Client: The target is pyrimidine/purine nucleoside phosphorylase from Hydrogenovibrio crunogenus: MSQFENVTVVKAANVYYDGKVSSRTVLFADGSKKTLGLLLPGEYEFGTEAAEIMEMLAGDVDVLLPGETKWQSLSAGESFNVPANSKFGINVKTVADYCCSYID

The starting antibody Fv is: VH: QVQLVQSGAEVKKPGSSVKVSCKASGGVISSLDISWVRQAPGQGLEYLGWIDPSDGETKYNEKFKGRVTITADKSTSTAYMELSSLRSEDTAVYYCAREYYYLSDGKSKFYWGQGTMVTVSS VL: DVVMTQSPLSLPVTLGQPASISCRSSQSLLNIYGYQGLYWFQQRPGQSPRRLIYKASNRGSGVPDRFSGSGSGTDFTLKISRVEAEDVGVYYCMQNLQSRATFGQGTKLEIK

Computed backbone of the complex, before any changes:
């Protein structure tokens, strides 16, 4: 299993949609951060400030990216990018696990 | 970027009904709650109700019990608020709004429509 | 429904001075995850409302550092550390327990 070493984990969870989505913030020595999260089945929309790379670790999802009209299916091992200052939709079909990276 | 675009201003007589539309563009309406809020001239914000477009579940402010109906059409990404038995005190700007979250930190943002002026006068 | 009560309803302030707005709810706003379902909105003249604070104390994106929220349970406060001319407008507290939002009466902030 992949892992992060020598990182700071923020104890307080990020909580979204009444707990249907939650994550933990991981801080790296170089000043970057990632979030490790879990999504329960359901449809969600999220906004971006920084550009994001979403890596799916488990579960099956459909994603609607900004400016697109078709949903894309993704599963474990696949990733997608979302531009800064934007929004994306995600339809979670099975419990999903992710790592999100934030690009400045 | 998601925008909430509302129908245009209306002038109505007492006792009639008004139906205000709220179209979501650049996003997904069927998966998120849409709230309706109004503001009478010189007054504060007043909540009317909300809808979950995915299953049509609604909840209403009891003050408007029986007079407000909120619906949604997933195929057109449009939510509707209908207020019946209109009175002069229903003169207000009517807003639709939604909350969404940022993955980075769990912050959320309320996104407001531009507002629809409804004037009730005899 | 949860009743939200703001004070003061009118708040004249000298530029550069602090301002403080109180909001009280008729019941606790603490959700099952341990955070407060309390929000603050600013409405500048002629504009749609803009959210300033979410979950009682978290500043929204693009909101200046001079705005801060505090409080828990039934008593909440919005503070502006140094009022600027652009802060003129009406401030509302709002609760959003289980998506049934209700608002305070509003506090009109004016420069005297």
């Amino acid at each position: 299993m992949s892992q992060f070493e020598n990182v700071t984990v923020v104890k307080a969870a990020n909580v979204y949609y009444d707990g249907k989505v939650s994550s933990r913030t991981v801080l790296f020595a170089d000043g970057s951060k990632k979030t490790l999260g879990l999504l329960l089945p359901g449809e969600y929309e999220f906004g971006t400030e920084a550009a994001e790379i979403m890596e799916m670790l488990a579960g099956d999802v459909d994603v609607l990216l900004p400016g697109e009209t078709k949903w894309q299916s993704l599963s474990a091992g696949e990733s997608f990018n979302v531009p800064a200052n934007s929004k994306f939709g995600i339809n979670v079909k099975t419990v999903a696990d992710y790592c999100c990276s934030y690009i400045d | 970027q998601v925008q909430l675009v509302q129908s245009g201003a209306e002038v109505k007589k007492p006792g009639s009904s008004v139906k205000v539309s709220c179209k979501a563009s650049g996003g997904v309406i069927s998966s998120l709650d849409i709230s309706w809020v109004r503001q009478a001239p010189g007054q504060g914000l007043e909540y009317l109700g909300w809808i979950d477009p995915s299953d049509g579940e609604t909840k209403y402010n009891e003050k408007f019990k029986g007079r407000v109906t909120i619906t949604a059409d997933k195929s057109t990404s449009t939510a509707y608020m209908e207020l019946s038995s209109l009175r002069s005190e229903d003169t207000a700007v009517y807003y639709c709004a939604r909350e969404y979250y940022y993955l980075s930190d769990g912050k959320s943002k309320f996104y407001w429509g531009q507002g629809t002026m409804v004037t009730v006068s005899s | 429904d949860v009743v939200m009560t703001q004070s003061p309803l009118s708040l004249p302030v000298t530029l550069g001075q602090p301002a403080s707005i109180s909001c009280r709810s008729s019941q606790s706003l603490l959700n099952i995850y341990g955070y407060q379902g309390l929000y603050w909105f600013q409405q500048r003249p002629g504009q749609s409302p803009r959210r300033l604070i979410y979950k009682a104390s978290n500043r929204g994106s693009g909101v200046p550092d001079r705005f801060s929220g505090s409080g828990s349970g039934t008593d909440f406060t919005l503070k502006i550390s140094r009022v600027e001319a652009e802060d003129v407008g009406v401030y509302y507290c709002m609760q959003n327990l289980q998506s049934r939002a209700t608002f305070g009466q509003g506090t009109k902030l004016e420069i005297k």

Consultant: All structures and binding outcomes here are computed predictions, not assay measurements.

Client: Numbering each chain sequentially, what does heavy S31K/R98N/Y101I/L103I do?

Consultant: Heavy S31 touches target E43, and heavy R98 forms a salt bridge with target E45. Heavy Y101 and L103 nestle against target aromatics, including Y16 and F46. Predicted affinity falls sharply, and no reliable pose emerges. Beta-branched isoleucines may fit that aromatic patch poorly, but no single replacement can be blamed.

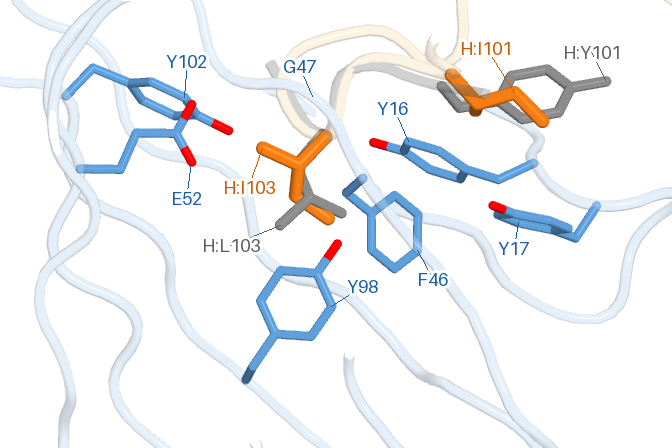
Heavy Y101I/L103I near target Y16, Y17 and F46, with old side chains gray, new ones orange and target residues blue. Each close-up shows one of several predicted models, with close polar atoms joined by dashes; the text goes by what most predictions agree on, which may be fewer bonds.

Client: What about heavy Y100W?

Consultant: This CDR-H3 tyrosine rests against target K87. Predicted affinity holds steady. The larger ring also reaches target E45, apparently to little benefit, so the starting design remains the incumbent.

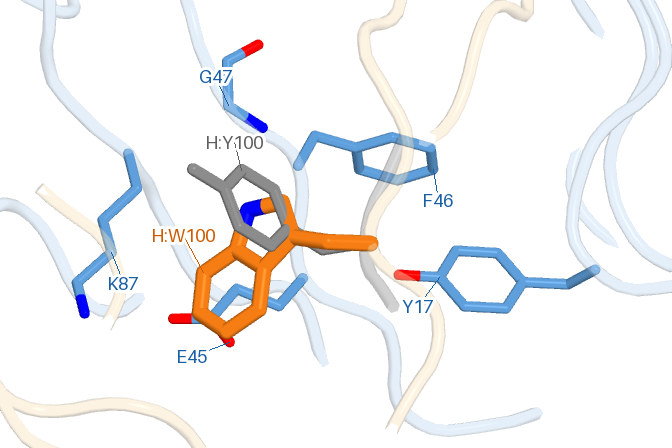
Heavy Y100W beside target E45 and K87.

Client: And heavy Y100W/S104T with light Y33Q/Y35I?

Consultant: Heavy Y100 touches target K87, and the heavy S104 backbone hydrogen-bonds to target K33 and Y102. Both CDR-L1 tyrosines meet target V15, with light Y33 also reaching target D18 and G19. Little change in affinity is expected. Threonine adds a hydrogen bond to target K33, while light Q33 keeps only target V15 and light I35 disengages. Gains and losses may cancel.

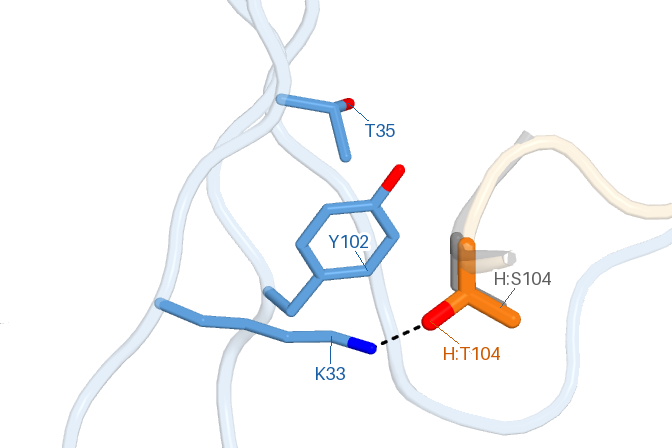
Heavy S104T with target K33, T35 and Y102.

Client: How does heavy Y102S fare?

Consultant: The CDR-H3 ring lies along target G47, T48 and E49. Predicted affinity stays about level. Serine hydrogen-bonds to target E49, the pose shifts, and heavy R98 loses its salt bridge, suggesting that neither ring nor bridge is essential.

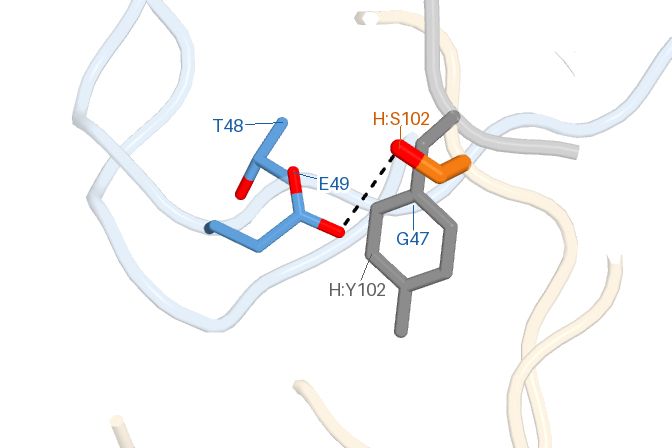
Heavy Y102S alongside target G47, T48 and E49.

Client: What of heavy S31N?

Consultant: This CDR-H1 serine touches target E43. The mutant is predicted to bind much like the incumbent. Asparagine hydrogen-bonds to target Y17 and meets Y44 and E45, but heavy L32 lets go of target Y17, possibly an even trade.

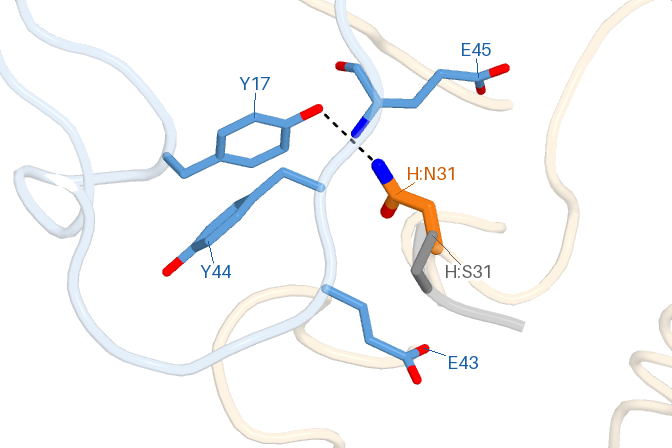
Heavy S31N among target Y17, E43, Y44 and E45.

Client: And light S61H?

Consultant: The serine, in CDR-L2, hydrogen-bonds to target E49. Predicted affinity rises, making this the incumbent. Histidine lies against that glutamate instead, and the heavy S25 backbone gains a hydrogen bond to target K87. A broad ring may suit this acidic loop residue better than a small hydroxyl does.

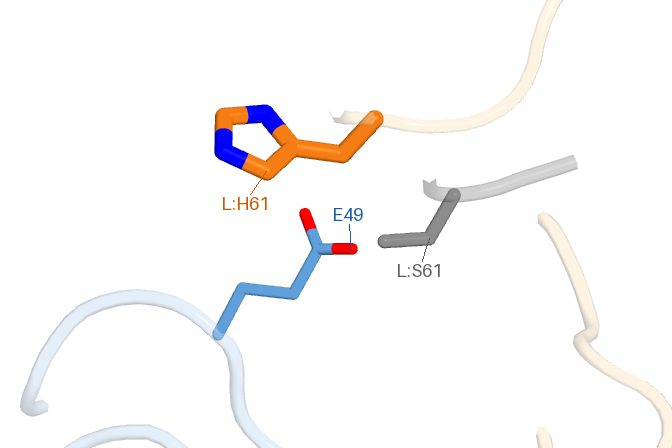
Light S61H next to target E49.

Client: What happens with heavy D105Q?

Consultant: This CDR-H3 aspartate only grazes target N14. Predicted affinity hardly moves. The pose shifts and glutamine also brushes target Y16 and K33, probably too lightly to matter.

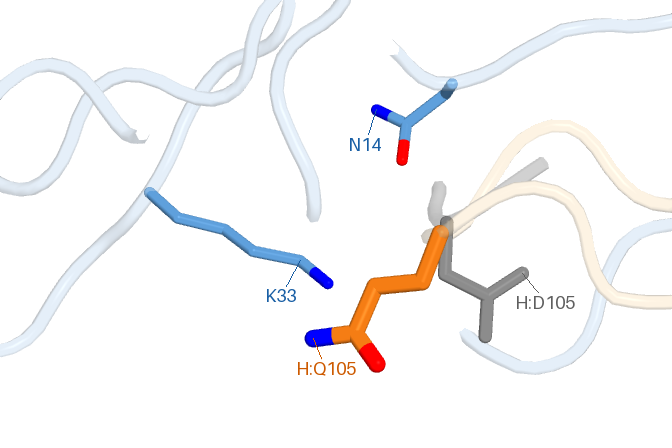
Heavy D105Q near target N14 and K33.

Client: How about heavy V28P/I34R/Y100Q/L103M?

Consultant: Heavy V28 touches target E45 and L64, heavy Y100 now meets target E45 and K87, and heavy I34 has no lasting partner. Heavy L103 sits among target Y16, F46, M54 and F88. Affinity is expected to stay similar. Proline spreads across target L64 to P66, K87 and F88, glutamine meets target G47, and arginine finds nothing. Methionine extends to target Y98 and C100, so this pocket seems to accept a flexible hydrophobic chain.

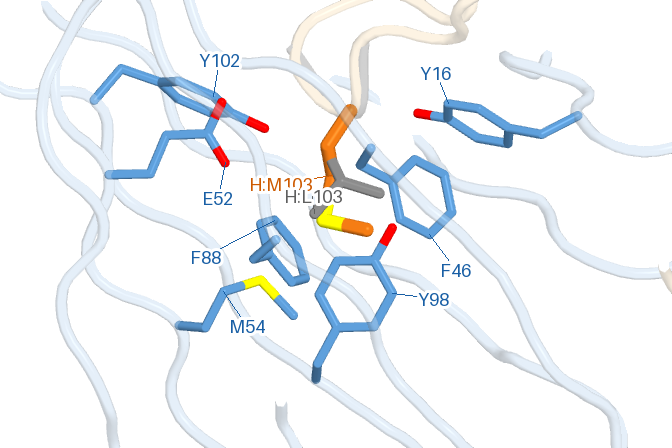
Heavy L103M amid target F46, M54, F88 and Y98.

Client: And heavy D55N/Y100L/D105G with light A101W?

Consultant: Heavy Y100 contacts target E45 and K87, and heavy D105 skims target N14; the other two make no stable contact. This mutant is expected to enhance affinity and becomes the incumbent. Leucine lies along target E45, F46 and G47, and the heavy Y102 backbone gains a hydrogen bond to target Y16. Heavy N55 and light W101 remain unengaged. Leucine and glycine may help CDR-H3 settle, though no replacement is isolated.

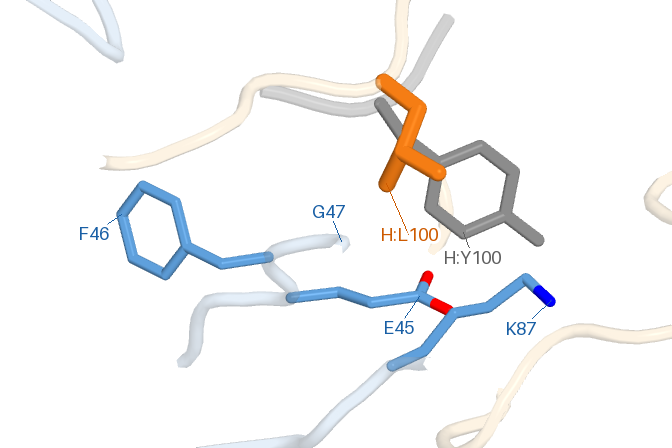
Heavy Y100L with target E45, F46, G47 and K87.

Client: What does heavy S30N do?

Consultant: This CDR-H1 serine has no regular target partner. Predicted affinity is essentially unchanged, probably because asparagine finds none either.

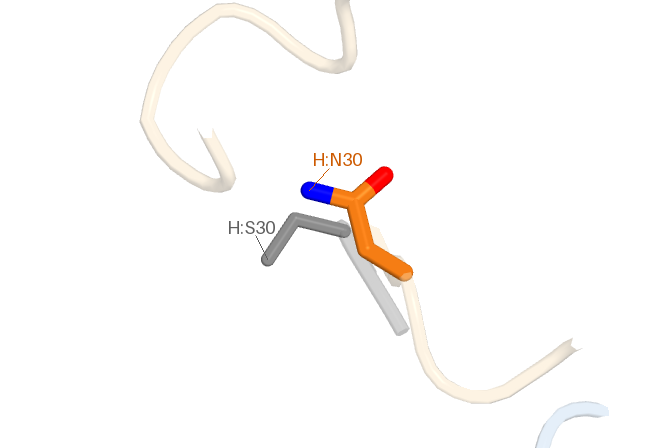
Heavy S30N, with no target residue near enough to draw.

Client: And heavy V28W?

Consultant: The CDR-H1 valine tucks against target L64, K87 and F88. No real shift in affinity is predicted. Tryptophan only brushes target E45 and K87, but the neighbouring heavy G27 and I29 backbones gain hydrogen bonds to that pair, which may compensate.

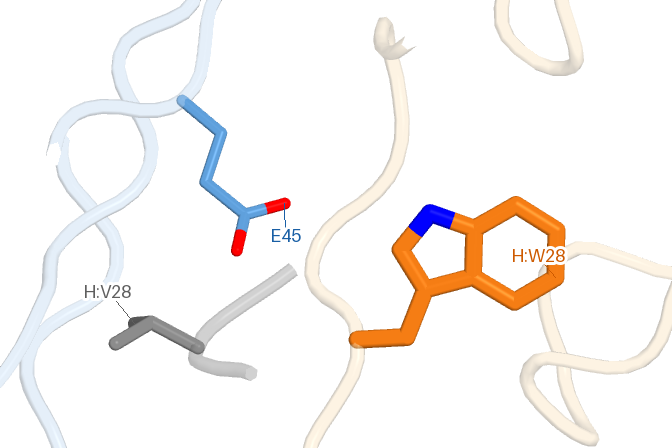
Heavy V28W near target E45, with the old binder laid onto the new pose.

Client: What about heavy Y102H?

Consultant: The tyrosine covers target G47 to E49, its backbone bonded to target Y16. Predicted affinity remains comparable. Histidine retains that bond and the target G47 contact. As with serine, the side chain seems to matter little.

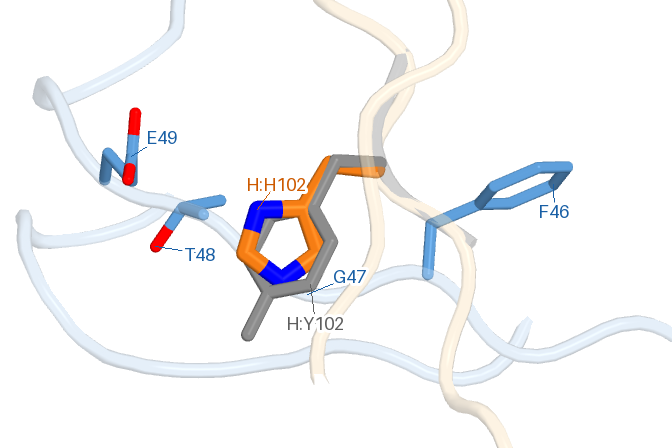
Heavy Y102H beside target G47, T48 and E49.

Client: How does heavy K59R turn out?

Consultant: This CDR-H2 lysine makes no persistent target contact. The replacement leaves predicted affinity about where it is. Arginine keeps the charge and is equally unengaged, which likely explains it.

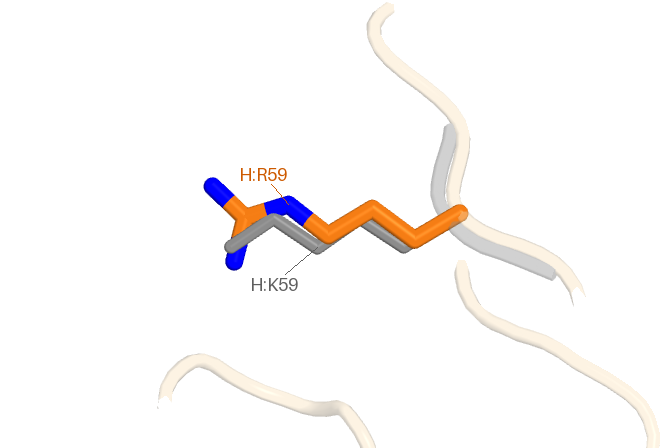
Heavy K59R, with the old binder overlaid on the new pose and no target residue in range.

Client: And heavy K107S?

Consultant: This CDR-H3 lysine forms a salt bridge with target E49. Predicted affinity falls. Serine loses touch with the target, and although light H61 gains a hydrogen bond to target E49, that apparently cannot replace the charge pair.

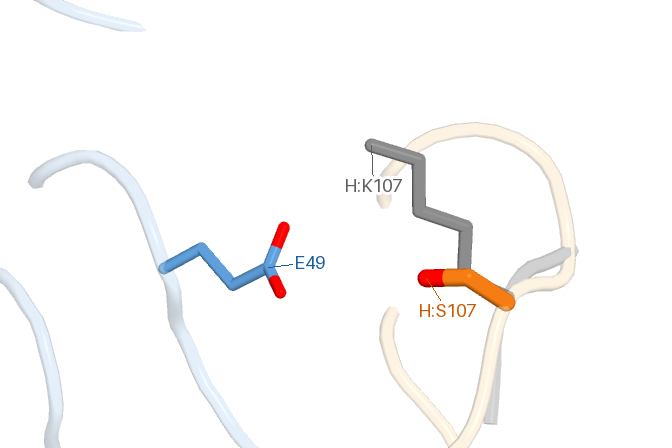
Heavy K107S with target E49.

Client: What of heavy V28L/I29E/S54R/N55E?

Consultant: Heavy V28 meets target L64, K87 and F88, and heavy I29 meets target E45. In CDR-H2, heavy S54 grazes target E43 while heavy N55 is free. The combination is expected to reduce affinity. Arginine forms a salt bridge with target E43, but heavy E55 crowds that same acid, and heavy L28 and E29 make only glancing contact. Charge repulsion and lost hydrophobic contact could both contribute.

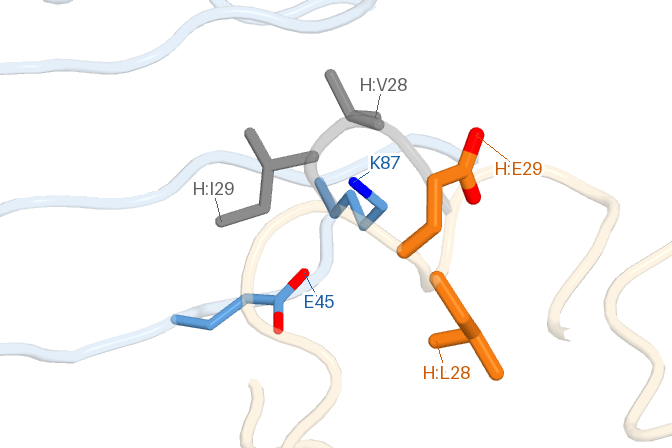
Heavy V28L/I29E near target E45 and K87, with the old binder superposed on the new pose.

Client: And light Y33L?

Consultant: The tyrosine now touches target V15 and G19. Predicted affinity rises, and this mutant becomes the incumbent. Leucine keeps only target V15. Elsewhere, heavy D52 gains a salt bridge with target K20, and the backbones of heavy Y101 and light Q98 hydrogen-bond to target Y17 and D18, respectively. A smaller hydrophobic residue may let nearby loops seat better; the earlier glutamine is polar, and its effect is mixed with other replacements.

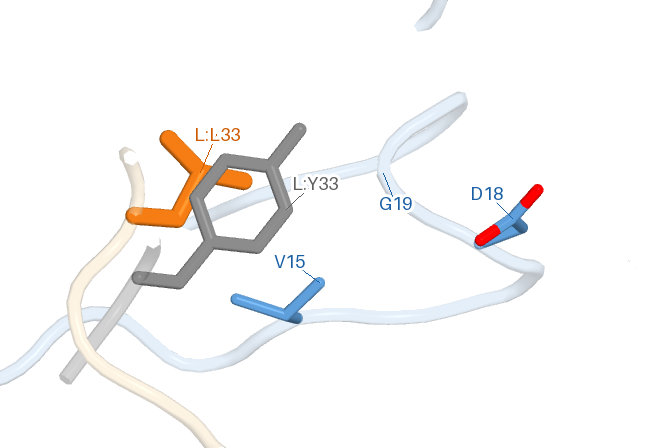
Light Y33L beside target V15, D18 and G19.

Client: What does heavy R98Y do?

Consultant: In the incumbent, this CDR-H3 arginine only skims target Y17 and E45. The replacement is expected to reduce affinity. Tyrosine hydrogen-bonds to target E45, but heavy V28 loses its backbone bond to that residue and its contact with target K87. The ring may disturb the fit of CDR-H1.

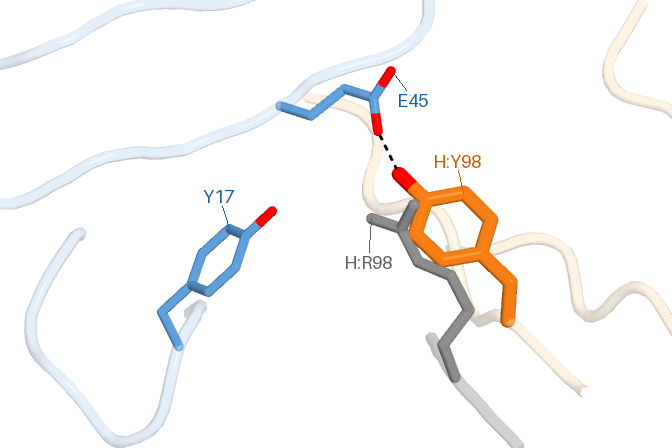
Heavy R98Y near target Y17 and E45.

Client: Which design is best overall?

Consultant: The one carrying heavy D55N/Y100L/D105G and light Y33L/S61H/A101W, with a confidently modelled interface and predicted affinity far above the start: VH: QVQLVQSGAEVKKPGSSVKVSCKASGGVISSLDISWVRQAPGQGLEYLGWIDPSNGETKYNEKFKGRVTITADKSTSTAYMELSSLRSEDTAVYYCARELYYLSGGKSKFYWGQGTMVTVSS VL: DVVMTQSPLSLPVTLGQPASISCRSSQSLLNILGYQGLYWFQQRPGQSPRRLIYKASNRGHGVPDRFSGSGSGTDFTLKISRVEAEDVGVYYCMQNLQSRWTFGQGTKLEIK

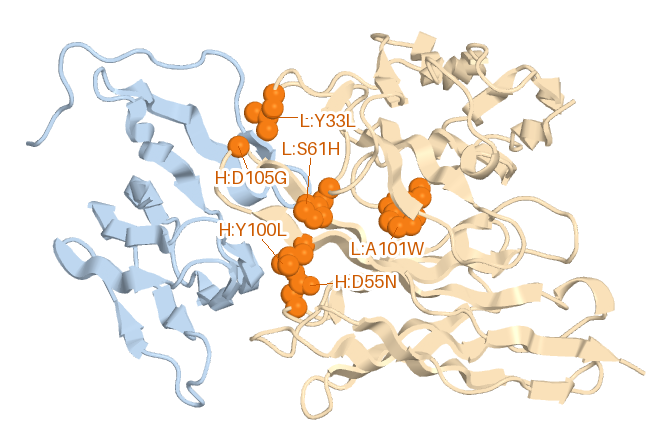
The whole final complex, with target pale blue, binder pale orange and side chains that differ from the start as orange spheres.

Client: So what does this target want from a binder?

Consultant: The predictions favor a hydrophobic CDR-H3 core. Heavy Y101 lies against target Y16, Y17 and F46 and pairs backbones with target G47. Heavy L103 fills the pocket at target F46, M54 and F88, where methionine also seems acceptable. Heavy L100 and G105 suit this arrangement, though their benefit appears only within a group.

Around that core, they favor a positive charge at heavy 107 and histidine at light 61, both near target E49, and leucine at light 33 against target V15. Heavy V28 and I29 provide a hydrophobic flank, although heavy 28 tolerates variety, as do heavy 30, 59 and 102 with the residues tried.

They argue against removing the heavy K107 charge or putting tyrosine at heavy 98. Less certainly, because the evidence comes from combined replacements, they disfavor isoleucine at heavy 101 and 103, and acids at heavy 29 and 55, near target E45 and E43.